# Point mutations in a minibinder against an NAD-dependent epimerase/dehydratase

The target was an NAD-dependent epimerase/dehydratase family protein from Pseudomonadota, with the sequence: DPVDHPVSLYAATKKANELMAHTYSHLYGLPTTGLRFFTVYGPWGRPDMAYFSFTRAVLEGRPIQVFNHGKMKRDFTYIDDIVEGVLRVLDKPATPENAGGPPYRIFNIGNHDPVPLMDFIGCIEQALGREAIKEFLPMQDGDVPATYASTEALHRWVGFAPSTPLKDGIDRFVRWYREYHRA

The starting design was a 63-residue minibinder: QSSKITQQRILDFMEDKELTKEQQEQNLEALKNLLIKRLKETPGAEHKIPSIENMEVVHYPKQ

Predicted structure:
């Protein structure tokens, strides 16, 4: 058998994972929905995530560490949109895309709106009414272009795609944070 | 018919190679807890909880 040299091990691994899930769905007739998540934020999230830890640091008057001068971009997706999307997918099990194919579908579930980290920090500052104390640090590598993948397939499938603007989502998170922590 | 649950998988395809397997699992566990909380607050939705509990991260294991 010919063996192609993959461009990267990471890309080969991602393709293999998708192919194995596809094959499993085919062999067992098992409806399978794959979801590609982006950065999720909101109430009850992990305290070690940047949106959570930055909010806490600003309220406590501690500096936040800002790598690469805040130039990296992230697609922030508000948790309520994730929850709605997953619940809709749960209620519509996958069906074949093509005649004879497995009941297998993959969707991007994200806001499709990558923003610079400094804009994200600005949203937190506005919500809290305080400027963050910023410690700018140099950063290693790993700059990857913002997502180019559309959420249109998800919208066609379940009539919904994430769309909460970052400012609105951060305002809701900060309100929750202050109430829950009595800050 | 209402007792016949369509078996299905919902998979978390983590696209970020920066996360360890443990971090991917922790992220999914947090999401599951939020989804289950939401389902418990929604009348008539409790039967959907096992499908959420069975969500999986698809991660290529290290050798």
């Amino acid at each position: 058998d010919p063996v192609d040299h993959p461009v990267s091990l990471y890309a080969a691994t991602k393709k293999a994972n998708e192919l194995m899930a596809h094959t499993y769905s085919h062999l067992y007739g098992l409806p399978t929905t794959g979801l590609r998540f982006f950065t999720v934020y909101g109430p009850w999230g992990r305290p070690d995530m940047a949106y959570f830890s930055f909010t806490r640091a600003v309220l406590e008057g501690r500096p936040i560490q800002v790598f690469n001068h805040g130039k990296m971009k992230r697609d922030f997706t508000y948790i309520d949109d994730i929850v709605e999307g997953v619940l809709r997918v749960l209620d519509k099990p996958a069906t074949p895309e093509n005649a004879g194919g497995p009941p297998y579908r993959i969707f991007n579930i994200g806001n499709h709106d990558p923003v610079p980290l400094m804009d994200f920090i600005g949203c937190i500052e506005q919500a809290l009414g305080r400027e963050a104390i910023k410690e700018f640090l140099p950063m290693q590598d790993g700059d990857v272009p913002a997502t180019y993948a559309s959420t249109e397939a998800l919208h066609r499938w379940v009539g919904f795609a994430p769309s909460t603007p970052l400012k609105d989502g951060i305002d809701r998170f900060v309100r929750w944070y202050r109430e829950y922590h009595r800050a | 018919q209402s007792s016949k649950i369509t078996q299905q998988r919902i998979l978390d395809f983590m696209e970020d190679k920066e996360l360890t397997k443990e971090q991917q699992e922790q992220n999914l566990e947090a999401l599951k807890n939020l989804l289950i909380k939401r389902l418990k607050e929604t009348p008539g939705a409790e039967h959907k909880i096992p499908s959420i509990e069975n969500m999986e991260v698809v991660h290529y294991p290290k050798q």

In the starting model, the binder's strand paired with a target strand through backbone hydrogen bonds to target P31, T33 and L35. The binder's first helix covered a largely nonpolar surface formed by target F37, W44, I79, I82, V83, V86 and L87, and its second helix met target L90 and D91. All structures and binding effects described here came from computation rather than measurement. Each variant was made from, and compared with, the current lead, initially the starting design.

## 1. K17M

Binder K17, in a loop, rested against target Y10. The K17M variant was predicted to bind about as well as the start and was not kept. Methionine also lay against Y10, suggesting that this contact did not need a positive charge.

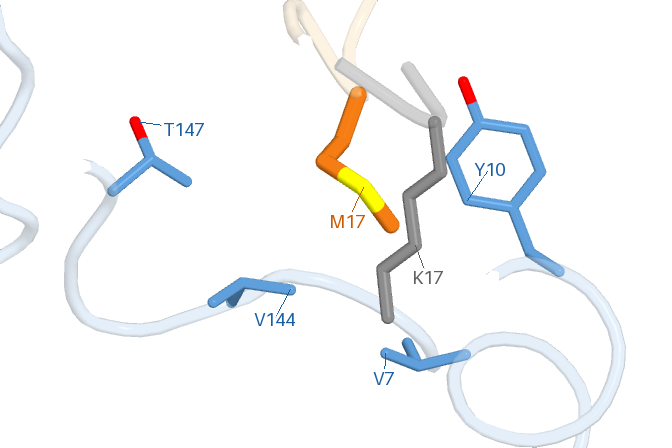
K17M near target Y10 and V144, with the old binder laid onto the new pose (old side chain gray, new orange, target residues blue). Dashes in these pictures mark polar contacts in a single prediction; the text counts only contacts that most of the models share.

## 2. D16N

The neighbouring binder loop residue, D16, only grazed target Y10. The D16N change seemed to do little to predicted binding and was set aside. Asparagine brushed target M49 instead, so the position probably remained too peripheral for its charge to matter.

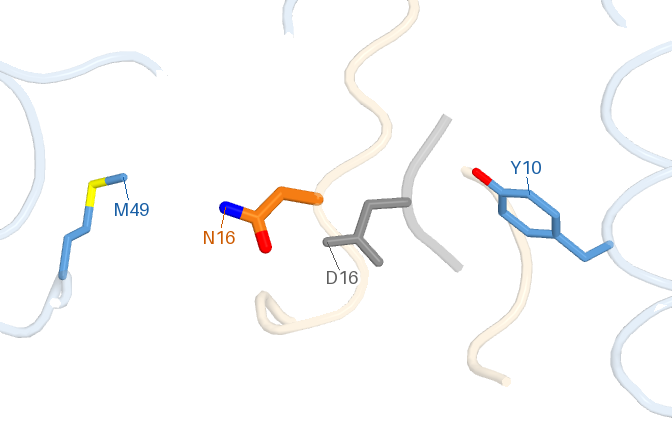
D16N with target Y10 and M49.

## 3. L31F

Binder L31, in the first helix, sat against target F37 and I82. Following L31F, the complex showed greatly impaired predicted binding, and leucine was retained. The ring additionally reached target I79 and V86, but the binder shifted and its E15 lost a salt bridge to target K14. The site apparently could not take the extra bulk without disturbing contacts elsewhere.

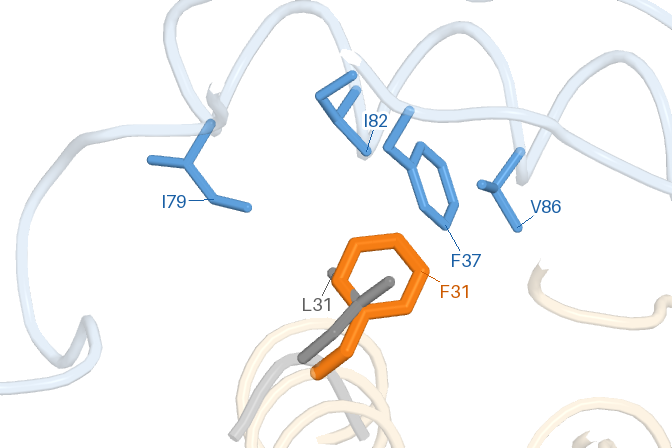
L31F among target F37, I79, I82 and V86.

## 4. T6P

Binder T6, in the loop before the strand, lightly touched target P31 and P93. Following T6P, the complex was predicted to be more stable, and this variant became the current lead. Proline only skimmed target L30, although binder N27 and L34 gained contacts with target W44 and V83, respectively. Its own contacts did not explain the gain; proline may have helped by restricting the loop's backbone.

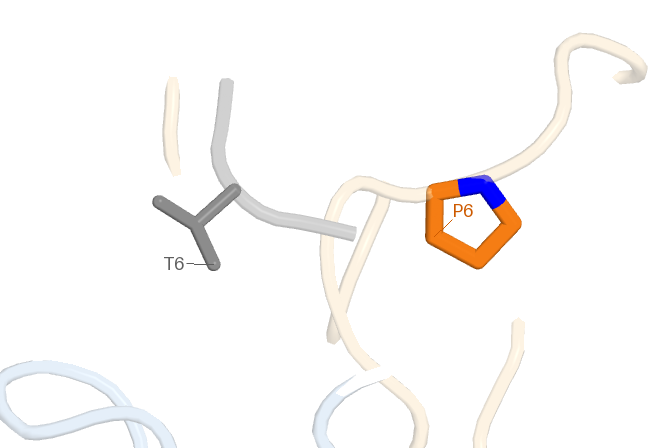
T6P, with the old binder laid onto the new pose and no target residue close enough to draw.

## 5. F13E

Binder F13, in the strand, contacted target E18, G34, R36 and I106 and paired with the backbone of target L35. F13E gave a large loss of predicted affinity and was discarded. Glutamate barely reached target K14, the pose shifted, and binder Q8 lost its hold on target P31, L90 and P93. Removing the ring's packing surface while placing a negative charge near target E18 was the likely cause.

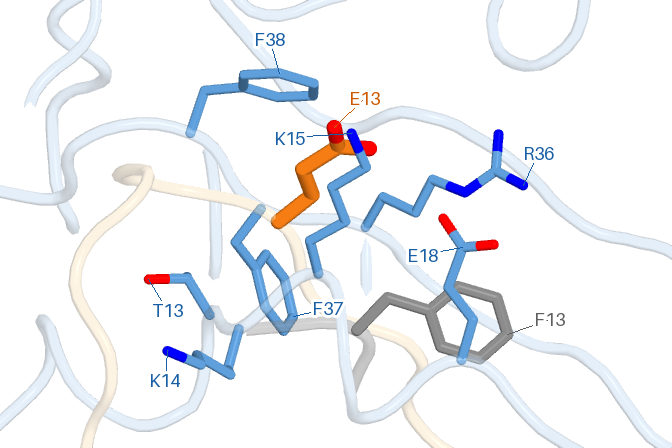
F13E near target K14, E18 and R36, with the old binder laid onto the new pose.

## 6. R9S

Binder R9, also in the strand, lay across target Y24, L30 and T32, with backbone hydrogen bonds to target P31 and T33. Predicted binding was sharply diminished by R9S, so arginine stayed. Serine made no consistent target contact, and the binder adopted a different pose. Since serine can form the same backbone bonds, the long arginine side chain probably helped hold the strand in place.

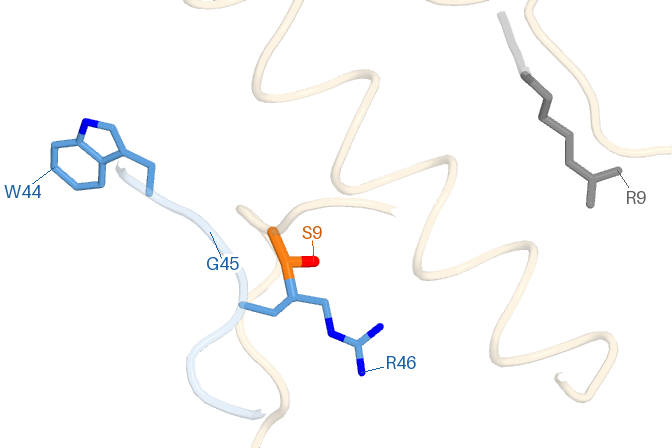
R9S near target W44, G45 and R46, with the old binder laid onto the new pose.

## 7. R9P

R9P replaced the same arginine, whose backbone paired with target P31 and T33. This variant was predicted to bind worse and was rejected. Proline only brushed target T33 and L90 in a shifted pose, where binder M14 gained a backbone bond to target F37 but binder Q8 lost its contacts. Proline lacks both arginine's reach and a backbone NH, and either could have mattered.

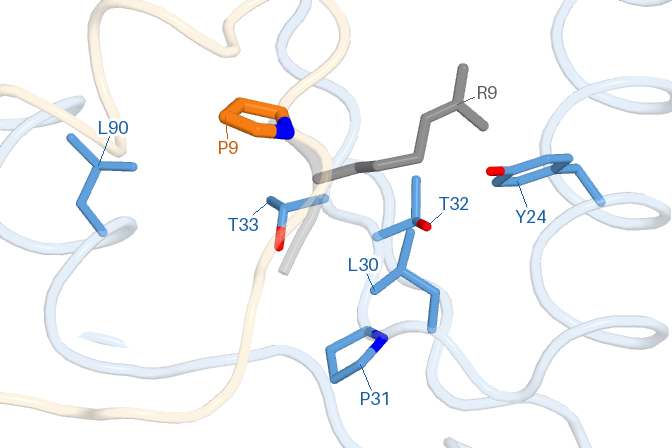
R9P with target Y24, L30, P31, T33 and L90.

## 8. S51I

Binder S51, in the second helix, made only marginal contact with target L90. The S51I change seemed to help predicted binding, making T6P/S51I the current lead. Isoleucine settled against L90, plausibly covering that nonpolar side chain more fully than a small, polar serine could.

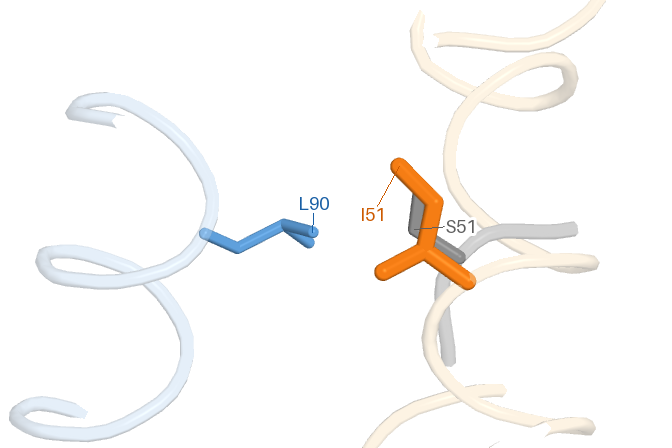
S51I beside target L90.

## 9. M14F

Binder M14, at the end of the strand, grazed target Y10 and K14. Following M14F, the complex showed essentially unchanged predicted binding, and the mutation was dropped. Phenylalanine found no lasting partner on the target, so its larger surface apparently went unused.

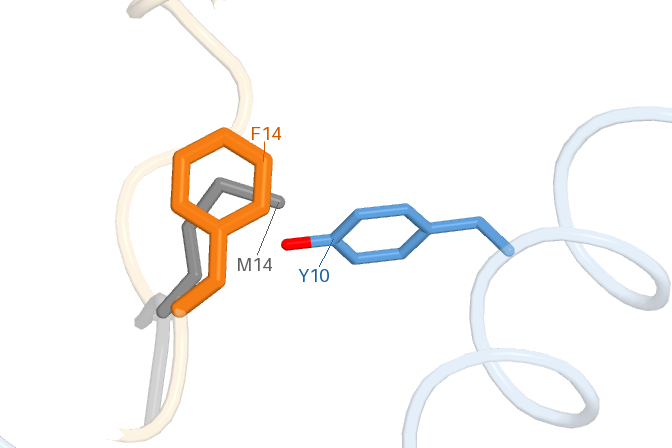
M14F near target Y10.

## 10. L11K

Binder L11, midway along the strand, rested on target T32 and formed backbone hydrogen bonds with target T33 and L35. Following L11K, the complex was predicted to be far less stable, and the current lead stood. The binder took up a different pose, with lysine against target M72. A charge was probably poorly accommodated at the centre of the strand pairing.

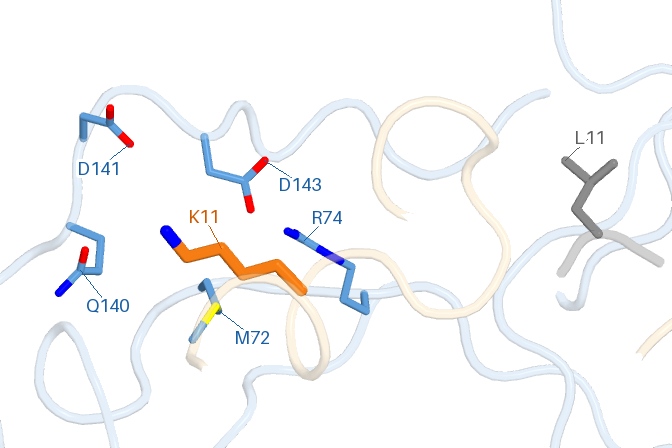
L11K near target M72, R74 and D141, with the old binder laid onto the new pose.

## 11. L35Y

Binder L35, in the first helix, fitted against target V83, V86 and L87. L35Y brought a large loss of predicted affinity and was not kept. Tyrosine retained V83 and V86 but not L87, and binder L31 came away from target F37 and I82. Either the ring's bulk or its hydroxyl could have upset the helix's fit.

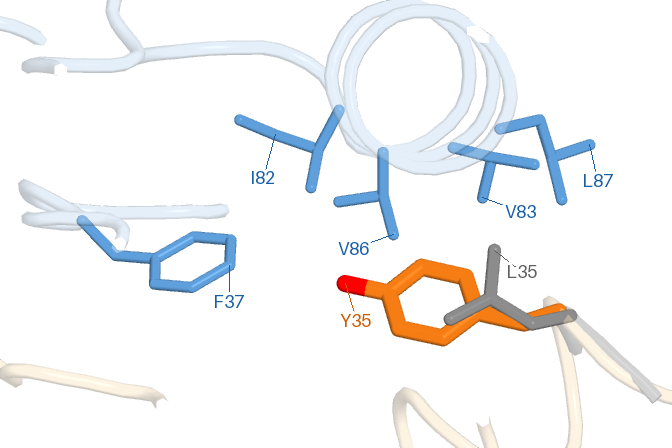
L35Y among target F37, I82, V83, V86 and L87.

## 12. L35F

L35F placed a ring without a hydroxyl where binder L35 met target V83, V86 and L87. Predicted binding was greatly diminished, and leucine remained. Phenylalanine touched target I82, V83 and V86, while binder L31 lost target I82 and binder R38 lost its salt bridge to target E84. Together, the two aromatic variants pointed to size and shape as the problem.

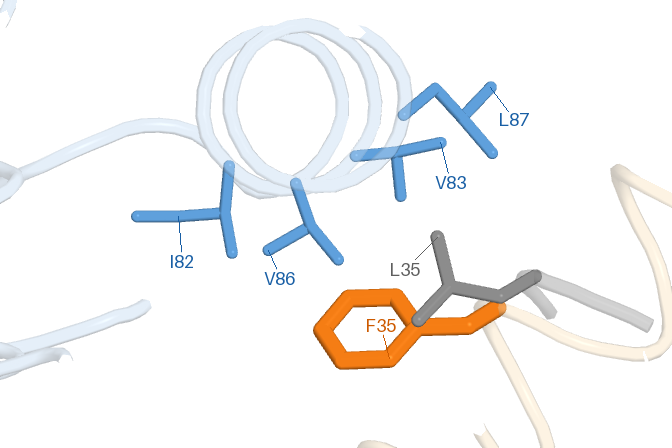
L35F among target I82, V83, V86 and L87.

## 13. Y60S

In the current lead, Y60 in the binder's C-terminal loop leaned on target Y10. The Y60S variant was predicted to bind much the same and was not adopted. Serine kept that contact, suggesting that the ring contributed little.

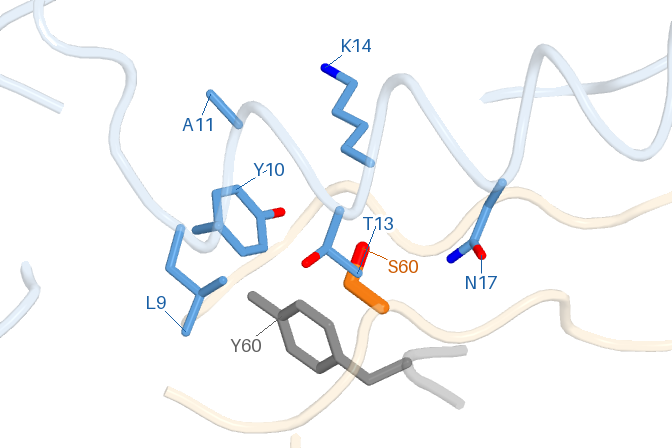
Y60S near target Y10, T13 and N17.

## 14. D12V

Binder D12, in the strand, lay against target F37. The D12V change seemed to help predicted binding, and T6P/D12V/S51I became the current lead. Valine kept the contact, binder F13 gained a backbone hydrogen bond to target F37, and binder L19 reached target M49. Being nonpolar and β-branched, valine probably suited both the aromatic neighbour and the strand conformation, extending the pairing.

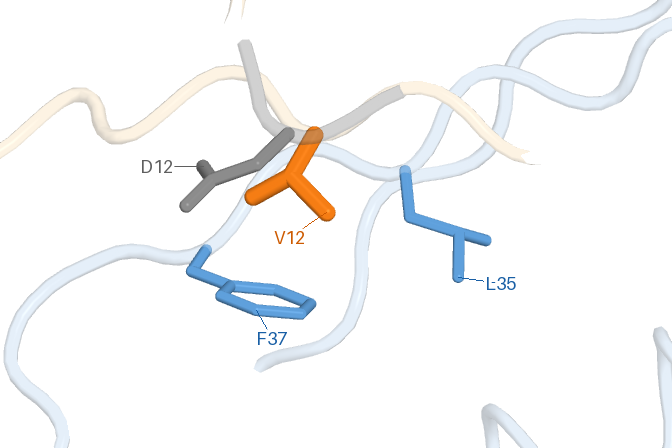
D12V with target L35 and F37.

## 15. A30L

Binder A30, in the first helix, touched target W44. Following A30L, the complex was predicted to be about equally stable, so alanine stayed. Leucine met target G45 instead, and contacts gained and lost elsewhere may have offset one another.

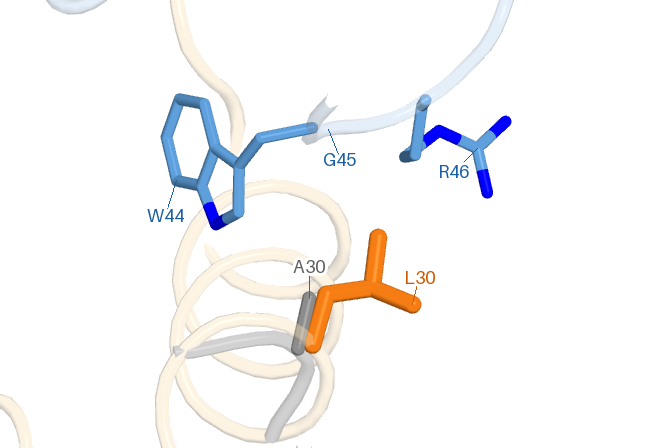
A30L beside target W44, G45 and R46.

## 16. E15D

Binder E15, just past the strand, contacted target R36, F37 and F38 and paired with the F37 backbone. Following E15D, predicted stability was about the same, and the current lead was retained. Aspartate added a hydrogen bond to target Y10 and a salt bridge to target K14, and kept the backbone bond but not the packing with F37. The new polar contacts may have done little more than repay the cost of displacing water.

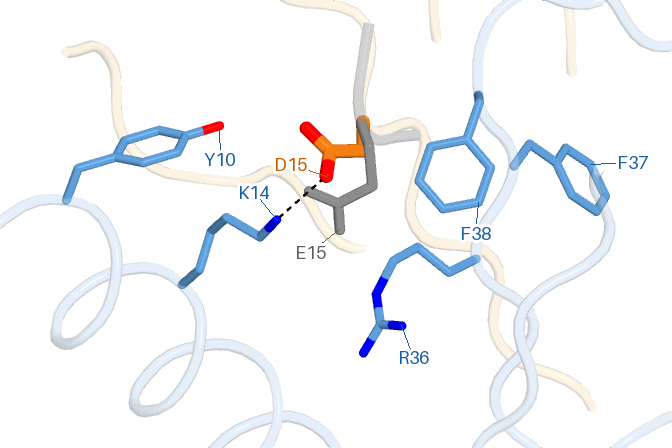
E15D with target Y10, K14, R36, F37 and F38.

## 17. R9L

In the current lead, binder R9 lay on target Y24 and L30 and still paired with target P31 and T33. R9L gave a loss of predicted affinity and was rejected. Leucine rested on target T33 in a shifted pose, and binder Q7 took over the contacts of binder Q8, suggesting that the strand had slipped in register. Nonpolar character alone apparently could not replace arginine's reach.

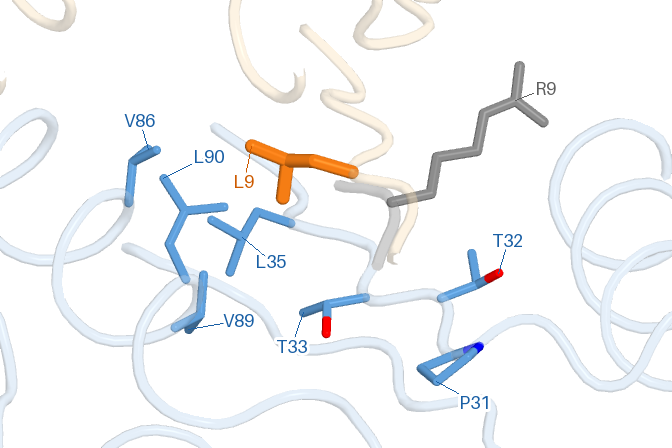
R9L with target P31, T32, T33 and L90.

## 18. F13W

Binder F13 now contacted target N17, G34, R36 and I106, with backbone bonds to target L35 and F37. Predicted binding was largely unaffected by F13W, which was not carried forward. Tryptophan preserved those bonds and lay against target E18, G34 and R36. Set beside F13E, this suggested that either aromatic ring could supply the necessary packing.

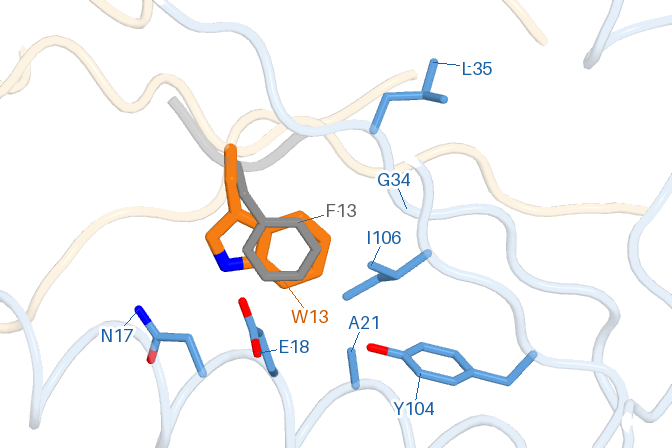
F13W among target N17, E18, G34 and I106.

## The final design and the target's preferences

The best design, T6P/D12V/S51I, had a confidently modelled interface and was predicted to bind far better than the start. Its sequence was: QSSKIPQQRILVFMEDKELTKEQQEQNLEALKNLLIKRLKETPGAEHKIPIIENMEVVHYPKQ

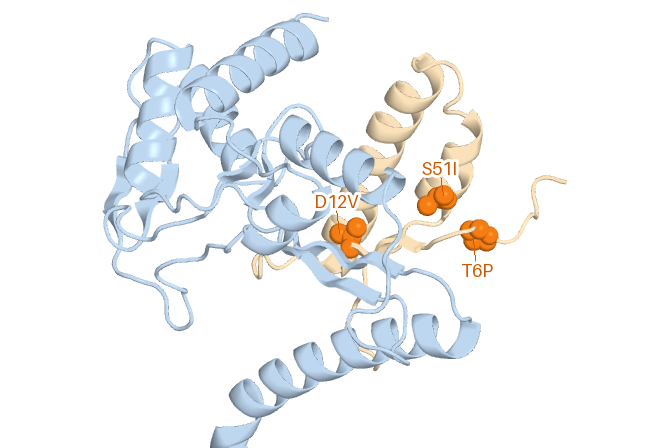
The final complex, with the target pale blue, the binder pale orange and the side chains that differ from the start as orange spheres.

The predictions favored a binder anchored by a paired strand and a closely fitted helix. Along the binder's strand, they preferred arginine at position 9 over serine, proline or leucine, leucine over lysine at 11, valine over aspartate at 12, and an aromatic ring at 13. In its first helix, they favored leucines at 31 and 35, facing target F37 and the nonpolar surface from target I82 to L87. Isoleucine at binder position 51, against target L90, and proline at binder position 6 each improved predicted binding.

Binder positions 14 to 17, 30 and 60 tolerated the mutations tried, without clear benefit. The changes to avoid, by these predictions, were aromatic bulk at binder positions 31 and 35, charges in place of the nonpolar side chains at 11 and 13, and loss of the arginine at 9.